# A helical minibinder against a BadM/Rrf2 family transcriptional regulator

The binder covers a mostly helical surface of its target, a BadM/Rrf2 family transcriptional regulator, where nonpolar side chains lie among charged ones. The binder itself has 70 residues and two helices.

Target sequence: MRISTKGDYATRALQDLALHYDQGPIAIEKIAGRQGLPVRYLEQLLLTLKRAGFLLSKRGVNGGYSLAKPPARITLGEILRTVDGPIEAIYCVDEPQECAHGSDCVLRDVWSEVGRAVSAIVDHTTLQDLCDRTHQKASEPAPVEPAAASQAGS

Starting binder: DESRSDEELKKLIEEIYQRVLRLMEKRYERYIKEHGGKGSEDFKKQYDKQKEFVKNIMEFLKKVLLGERQ

This is the structural model for those sequences.
């Protein structure tokens, strides 16, 4: 699967930065630790995202990465196109040399429709949307679960 | 304000998936009809592989957008 690993890891890394947007630059090791991502893979991925204009970096002891623009200004579609290439050409990019006979061309319109449908979803989904969904899930566990304060009577 | 509830987004993804599957089926049936009721083994093999690929894309969207781990 061409789209899954890079797109998944990039989205999770950027979502982590979005969740901690007000904390300043964040070290790679913290992003990797929270998201369960390989640090070595993340180094290359964050550089790609920085070159594309999603990230700023800061050197030094308090350095790391931060978002270059607000989470509400970053769409999932932009992220996926940056790391995986054009969504509209998912299949054609992978196997252009195997289309030697006309039977494969019959399905080309199908792949255009898949690309359009995926784009319609991801181009209307921001990092802020993903963060809002995460906060909603995290906030809904019984938040008043007193691990040790069950003696209160109030 | 374009965010949707998890349930609405899941329904949208499923509707798109079913629409794509129906389009693929129509194209496959059209191919068979245009070739005198014969399908090539290679075309069927690619069709089945491409159906699995579409399924994986839709599961990826669910994973990323809804936080589901599968």
């Amino acid at each position: 699967m061409r789209i899954s690993t890079k797109g998944d890891y990039a989205t999770r890394a950027l979502q982590d930065l979005a969740l901690h947007y007000d904390q300043g630059p964040i070290a790679i090791e913290k992003i990797a630790g929270r998201q369960g991502l390989p640090v070595r893979y993340l180094e290359q991925l964050l550089l790609t995202l920085k070159r594309a204009g999603f990230l700023l970096s800061k050197r030094g002891v308090n350095g790391g990465y931060s978002l270059a623009k607000p989470p509400a200004r970053i769409t999932l579609g932009e992220i996926l196109r940056t790391v995986d290439g054009p969504i509209e050409a998912i299949y054609c990019v992978d196997e252009p040399q195997e289309c030697a006979h006309g039977s494969d061309c019959v399905l080309r319109d199908v792949w255009s429709e898949v690309g359009r449908a995926v784009s319609a979803i991801v181009d209307h989904t921001t990092l802020q949307d993903l963060c809002d969904r995460t906060h909603q899930k995290a906030s809904e566990p019984a938040p008043v679960e007193p691990a040790a304060a069950s003696q209160a009577g109030s | 304000d374009e965010s949707r509830s998890d349930e609405e987004l899941k329904k949208l993804i499923e509707e798109i998936y079913q629409r794509v599957l129906r389009l693929m089926e129509k194209r496959y049936e059209r191919y068979i009809k245009e070739h005198g009721g014969k399908g090539s083994e290679d075309f069927k093999k690619q069709y089945d592989k491409q159906k699995e690929f579409v399924k994986n894309i839709m599961e990826f969207l669910k994973k990323v957008l809804l936080g589901e781990r599968q």

None of these binders has been made or tested, so all structures and binding effects are computed predictions. Each step compares a binder mutation with the reference, the best design up to that point. Target residues are labelled as such, and all others belong to the binder.

## 1. Asp6Gln

Asp6Gln, in helix 1, scores level with the starting design, which remains the reference. A neutral amide replaces a negative charge, but neither version is placed reliably on the target, so contacts cannot be compared.

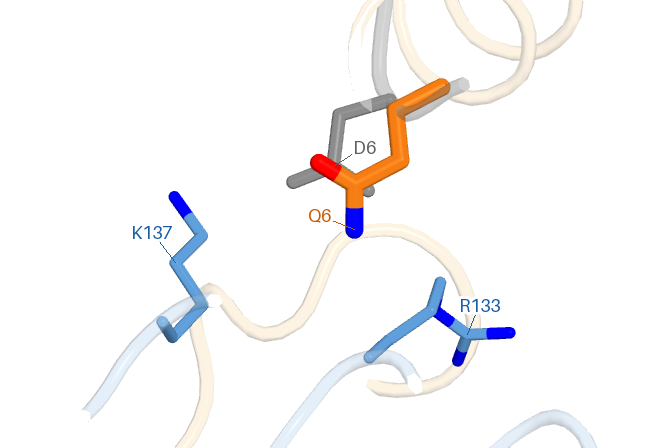
Asp6Gln with target Arg133 and Lys137, showing the old side chain in gray, the new one in orange and target residues in blue. Here and below, any dashes link polar atoms that lie close in one sampled model; some don't hold up in repeat predictions, and the text doesn't count them.

## 2. Phe43Met

Phe43Met, in helix 2, is predicted to make no real difference and is not kept. With either the aromatic ring or the flexible methionine, the binder's placement is uncertain.

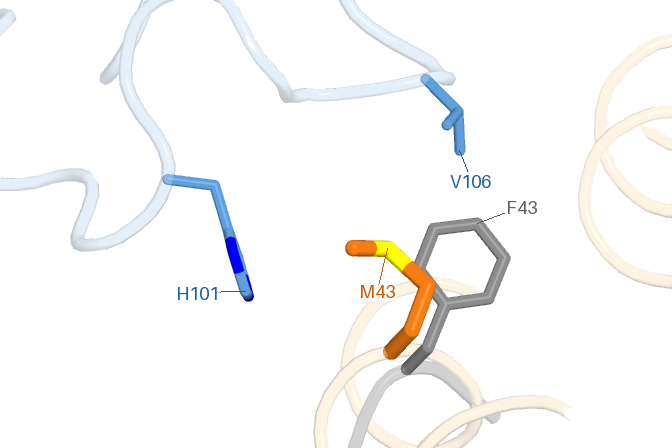
Phe43Met with target His101 and Val106, the old binder superimposed on the new pose.

## 3. Leu66Asp

Leu66Asp is expected to hurt and is dropped. Aspartate favors helices less than leucine does and may fray the end of helix 2, but neither design offers dependable contacts to explain the result.

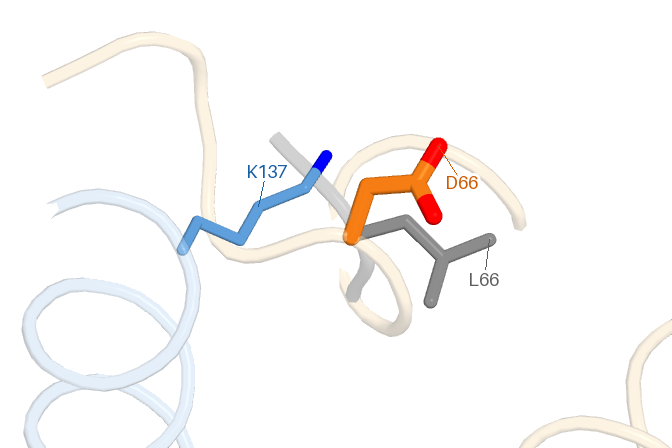
Leu66Asp with target Lys137.

## 4. Val54Leu

With Val54Leu, the modelled interface improves, and this design becomes the reference. The previously unsettled binder now takes a defined position, with Leu54 in helix 2 resting against target Val114. Leucine reaches farther than valine and suits a helix better, and either property may contribute.

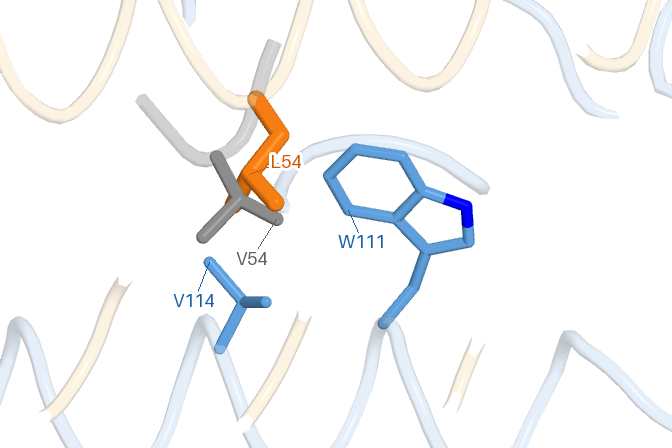
Val54Leu with target Trp111 and Val114.

## 5. Arg27His

Arg27His scores below the reference and is discarded. Arg27, in helix 1, lies against target Val106 and Leu107 and forms a salt bridge with target Asp109. With histidine, the binding position becomes uncertain. This shorter, mostly neutral side chain probably cannot supply both the packing and the charge pairing.

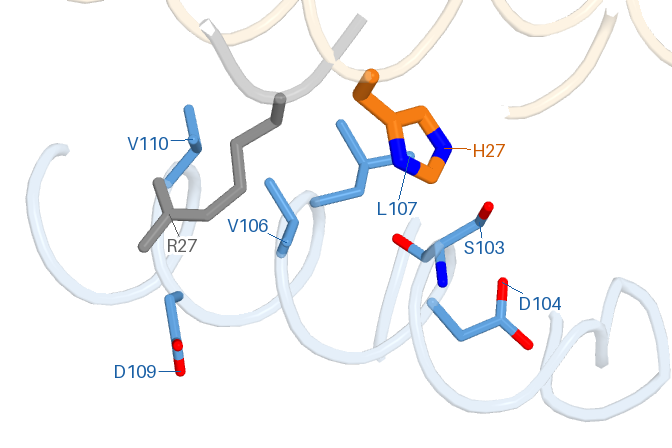
Arg27His with target Val106, Leu107 and Asp109.

## 6. Met24Glu

Met24Glu is predicted to be harmful, so methionine stays. It contacts target Val110 from helix 1, whereas the glutamate variant has no reliable placement. The cost of burying a charge against a nonpolar patch is a likely cause.

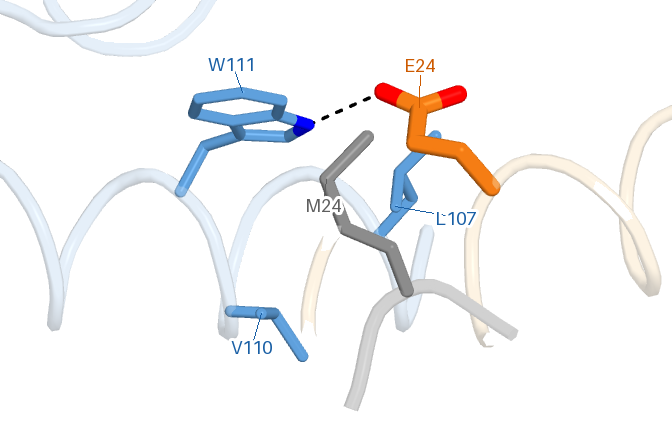
Met24Glu with target Leu107, Val110 and Trp111.

## 7. Gln46Asn

Gln46Asn scores far above the reference and is carried forward. Gln46, in helix 2, only grazes target Glu98 and Asp104, and the shorter asparagine makes no persistent target contact. Elsewhere, Tyr31 gains contact with target Val106. Shortening the side chain may let neighboring residues settle, though the contacts only partly explain so large a gain.

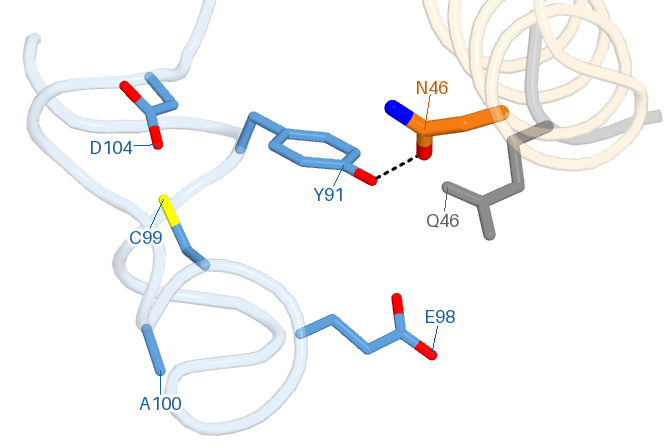
Gln46Asn with target Tyr91, Glu98 and Asp104.

## 8. Gln50His

Gln50His is predicted to be harmless but no better, and the reference remains Val54Leu+Gln46Asn. From helix 2, both side chains touch target Leu107 and Trp111 and hydrogen-bond to the latter. Histidine also reaches target Tyr91, and Met24 gains target Trp111, but Leu54 loses target Val114. These changes may cancel out.

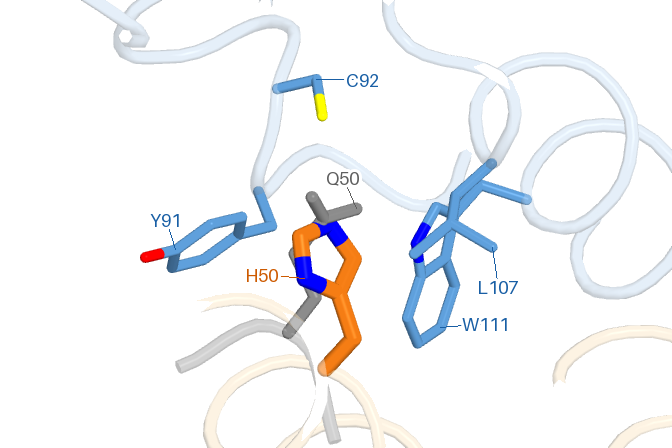
Gln50His with target Tyr91, Leu107 and Trp111.

## 9. Leu65Lys

With Leu65Lys, the modelled interface deteriorates sharply, and the mutation is rejected. Leu65, late in helix 2, nestles among target Leu76, Ile121 and Thr125 and makes a backbone hydrogen bond to target Arg133. The lysine variant cannot be placed reliably, probably because this largely nonpolar site accommodates a charge poorly.

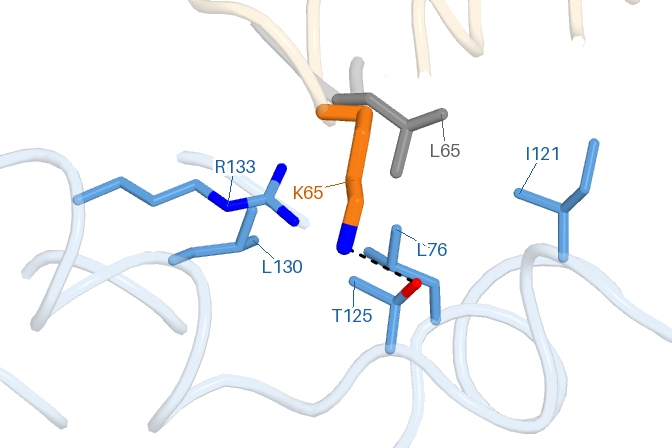
Leu65Lys with target Leu76, Ile121, Thr125 and Arg133.

## 10. Asp6Phe

Asp6Phe is expected to hurt badly and is not kept. Asp6 forms a salt bridge with target Arg133, while phenylalanine leans on target Lys137 instead. Farther away, Leu12 loses target Ile121, Ile57 loses target Trp111, and Lys63 loses target Asp8. The charge pair may help align the binder. Removing the charge makes no difference in step 1, but that design has no settled position to disturb.

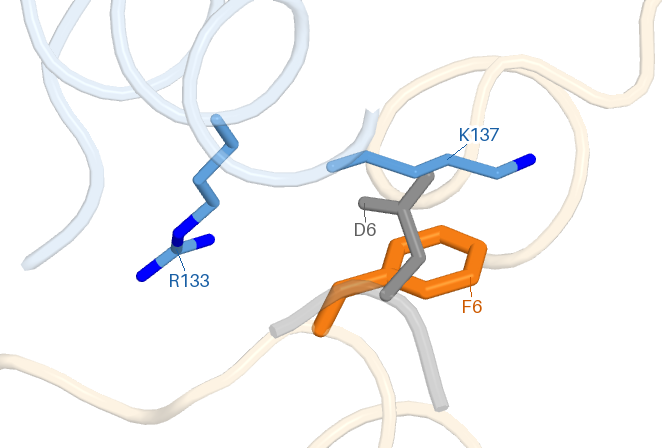
Asp6Phe with target Arg133 and Lys137.

## 11. Tyr31Phe

Tyr31Phe, in helix 1, scores below the reference and is set aside. Both rings touch target Val106, so the local contact does not explain the drop. Arg69 now approaches target Arg12, and repulsion between these positive charges may contribute.

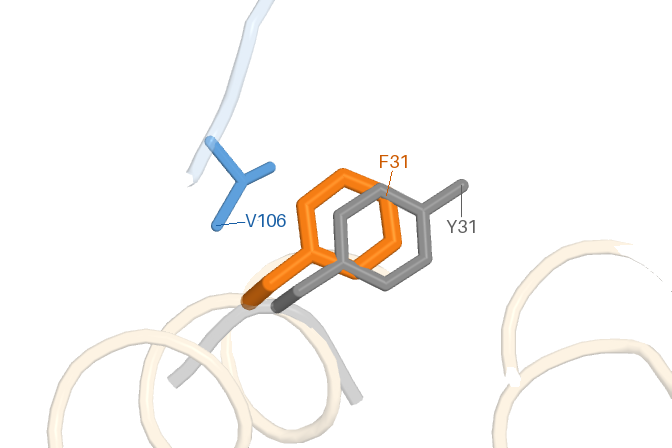
Tyr31Phe with target Val106.

## 12. Phe43Tyr

Phe43Tyr is predicted to be harmful, so phenylalanine stays. It sits against target Val106, which tyrosine only brushes. Tyr31 also loses target Val106, Leu54 loses target Val114, and Arg69 meets the like-charged target Arg12. The added hydroxyl may suit this nonpolar contact poorly and shift the binder.

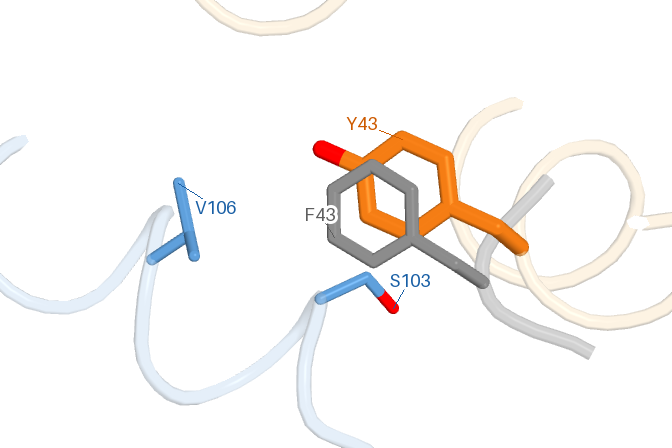
Phe43Tyr with target Ser103 and Val106.

## 13. Arg69Gln

Under Arg69Gln, the modelled interface deteriorates, and the reference stands. Neither side chain holds a lasting target contact from this terminal loop, so any explanation is indirect. Lys63 moves near the like-charged target Arg12 and Tyr31 loses target Val106, both of which could be costly.

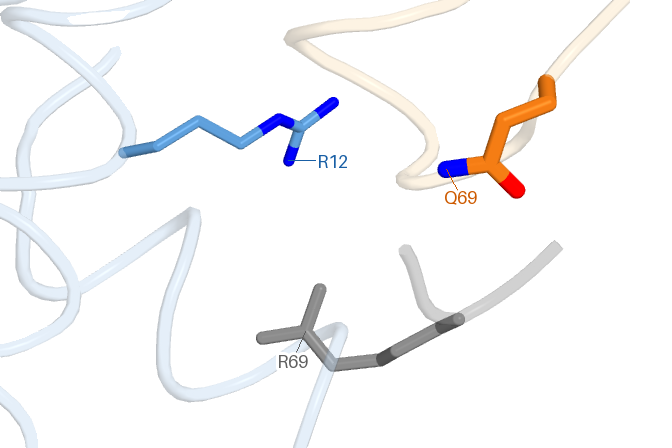
Arg69Gln with target Arg12, the old binder superimposed on the new pose.

## 14. Leu23Asn

Leu23Asn scores far below the reference and is dropped. Leu23, in helix 1, covers target Val110, while the asparagine variant lacks a well-defined position. Asparagine is polar and a poor helix former, so both packing and helix stability may suffer.

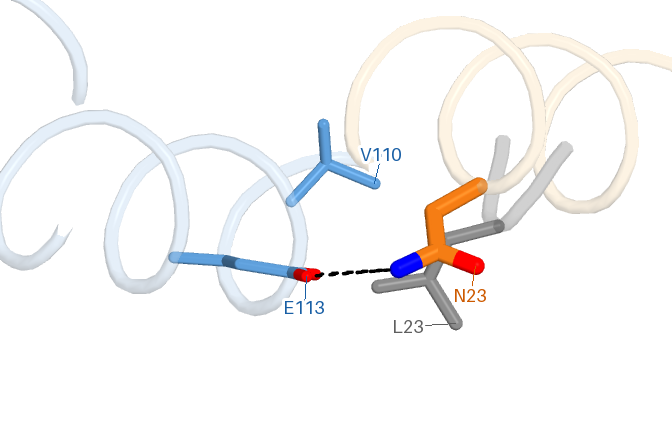
Leu23Asn with target Val110 and Glu113.

## 15. Leu23Tyr

Leu23Tyr is predicted to be very harmful and is discarded. The leucine contact with target Val110 again gives way to an uncertain placement. Tyrosine may be too bulky, and together with step 14 this suggests a need for a medium-sized nonpolar side chain.

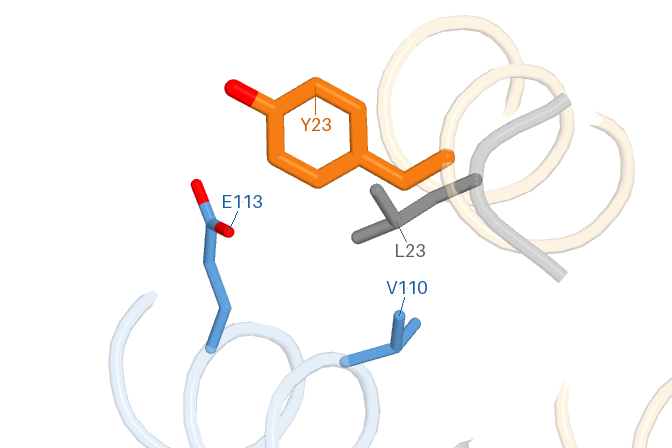
Leu23Tyr with target Val110 and Glu113.

## 16. Val20Ala

Val20Ala is expected to help and joins the reference. Val20, in helix 1, presses against target Val114, whereas alanine only skims target Val110 and Val114. Next door, Arg19 gains packing against target Glu113. The smaller side chain may let the helix sit more comfortably, despite making less contact itself.

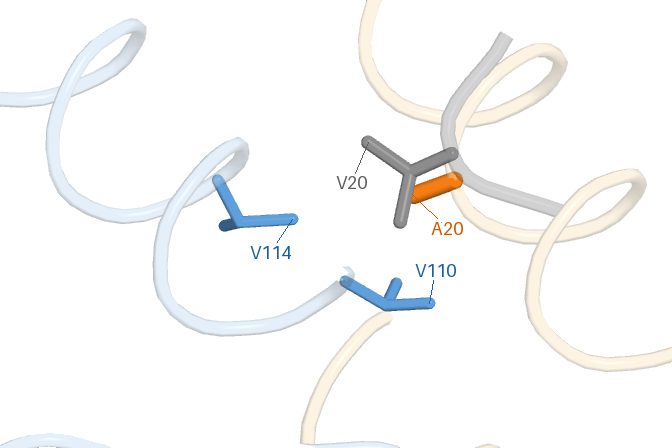
Val20Ala with target Val110 and Val114.

## 17. Phe60Ser

Phe60Ser scores about the same as the reference and is not adopted. Phe60, in helix 2, spreads over target Ile3, Gly7, Asp8 and Leu80. Serine retains only target Ile3 but adds a hydrogen bond to its backbone, while Leu65 loses its backbone hydrogen bond to target Arg133. The new bond may compensate in part, though the contacts do not fully explain this tolerance.

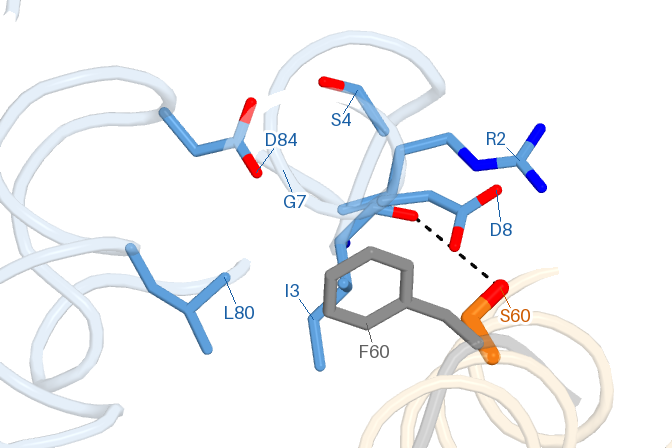
Phe60Ser with target Ile3, Gly7, Asp8 and Leu80.

## 18. Leu54Ser

With Leu54Ser, the modelled interface deteriorates greatly, so leucine stays. In the reference it contacts target Trp111 and Val114, and with serine the binder's position becomes unreliable. As in step 4, this site seems to need leucine's nonpolar reach.

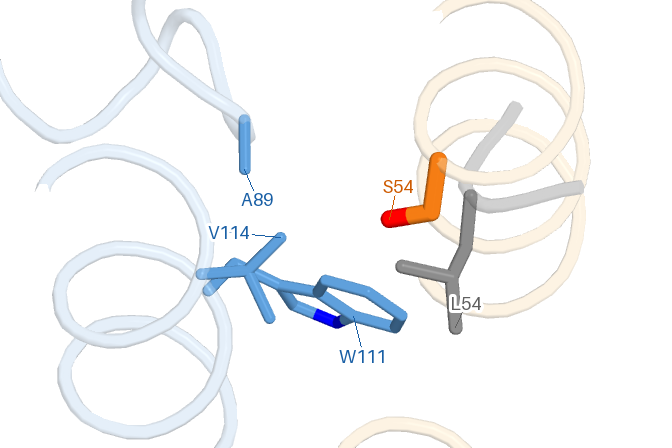
Leu54Ser with target Ala89, Trp111 and Val114.

## What the target wants from a binder

The best design is Val20Ala+Gln46Asn+Val54Leu. It scores far above the start and has a confidently predicted interface.

Final binder: DESRSDEELKKLIEEIYQRALRLMEKRYERYIKEHGGKGSEDFKKNYDKQKEFLKNIMEFLKKVLLGERQ

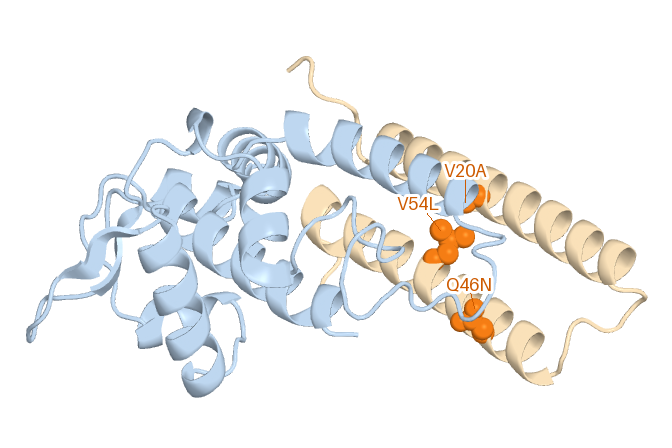
The final complex, with the target in pale blue, the binder in pale orange and the side chains changed by Val20Ala+Gln46Asn+Val54Leu as orange spheres.

The predictions favor a nonpolar face spanning both helices. Leu23 and Met24 cover target Val110, Leu54 meets target Trp111 and Val114, and Leu65 sits among target Leu76, Ile121 and Thr125. Aromatic Tyr31 and Phe43 contact target Val106, and each scores above the alternative ring tried.

Around this face, the models favor salt bridges from Arg27 to target Asp109 and from Asp6 to target Arg133. Smaller side chains do better at two positions, with alanine preferred at 20 and asparagine at 46. Position 50 accepts glutamine or histidine, both hydrogen-bonding to target Trp111, and position 60 accepts phenylalanine or serine. Arginine is preferred to glutamine at 69, despite lacking a stable partner.

The predictions argue against charged or polar replacements at 23, 24, 54 and 65, bulky rings at 6 and 23, and aspartate at 66. More tentatively, they disfavor changes that bring positive charge close to target Arg12.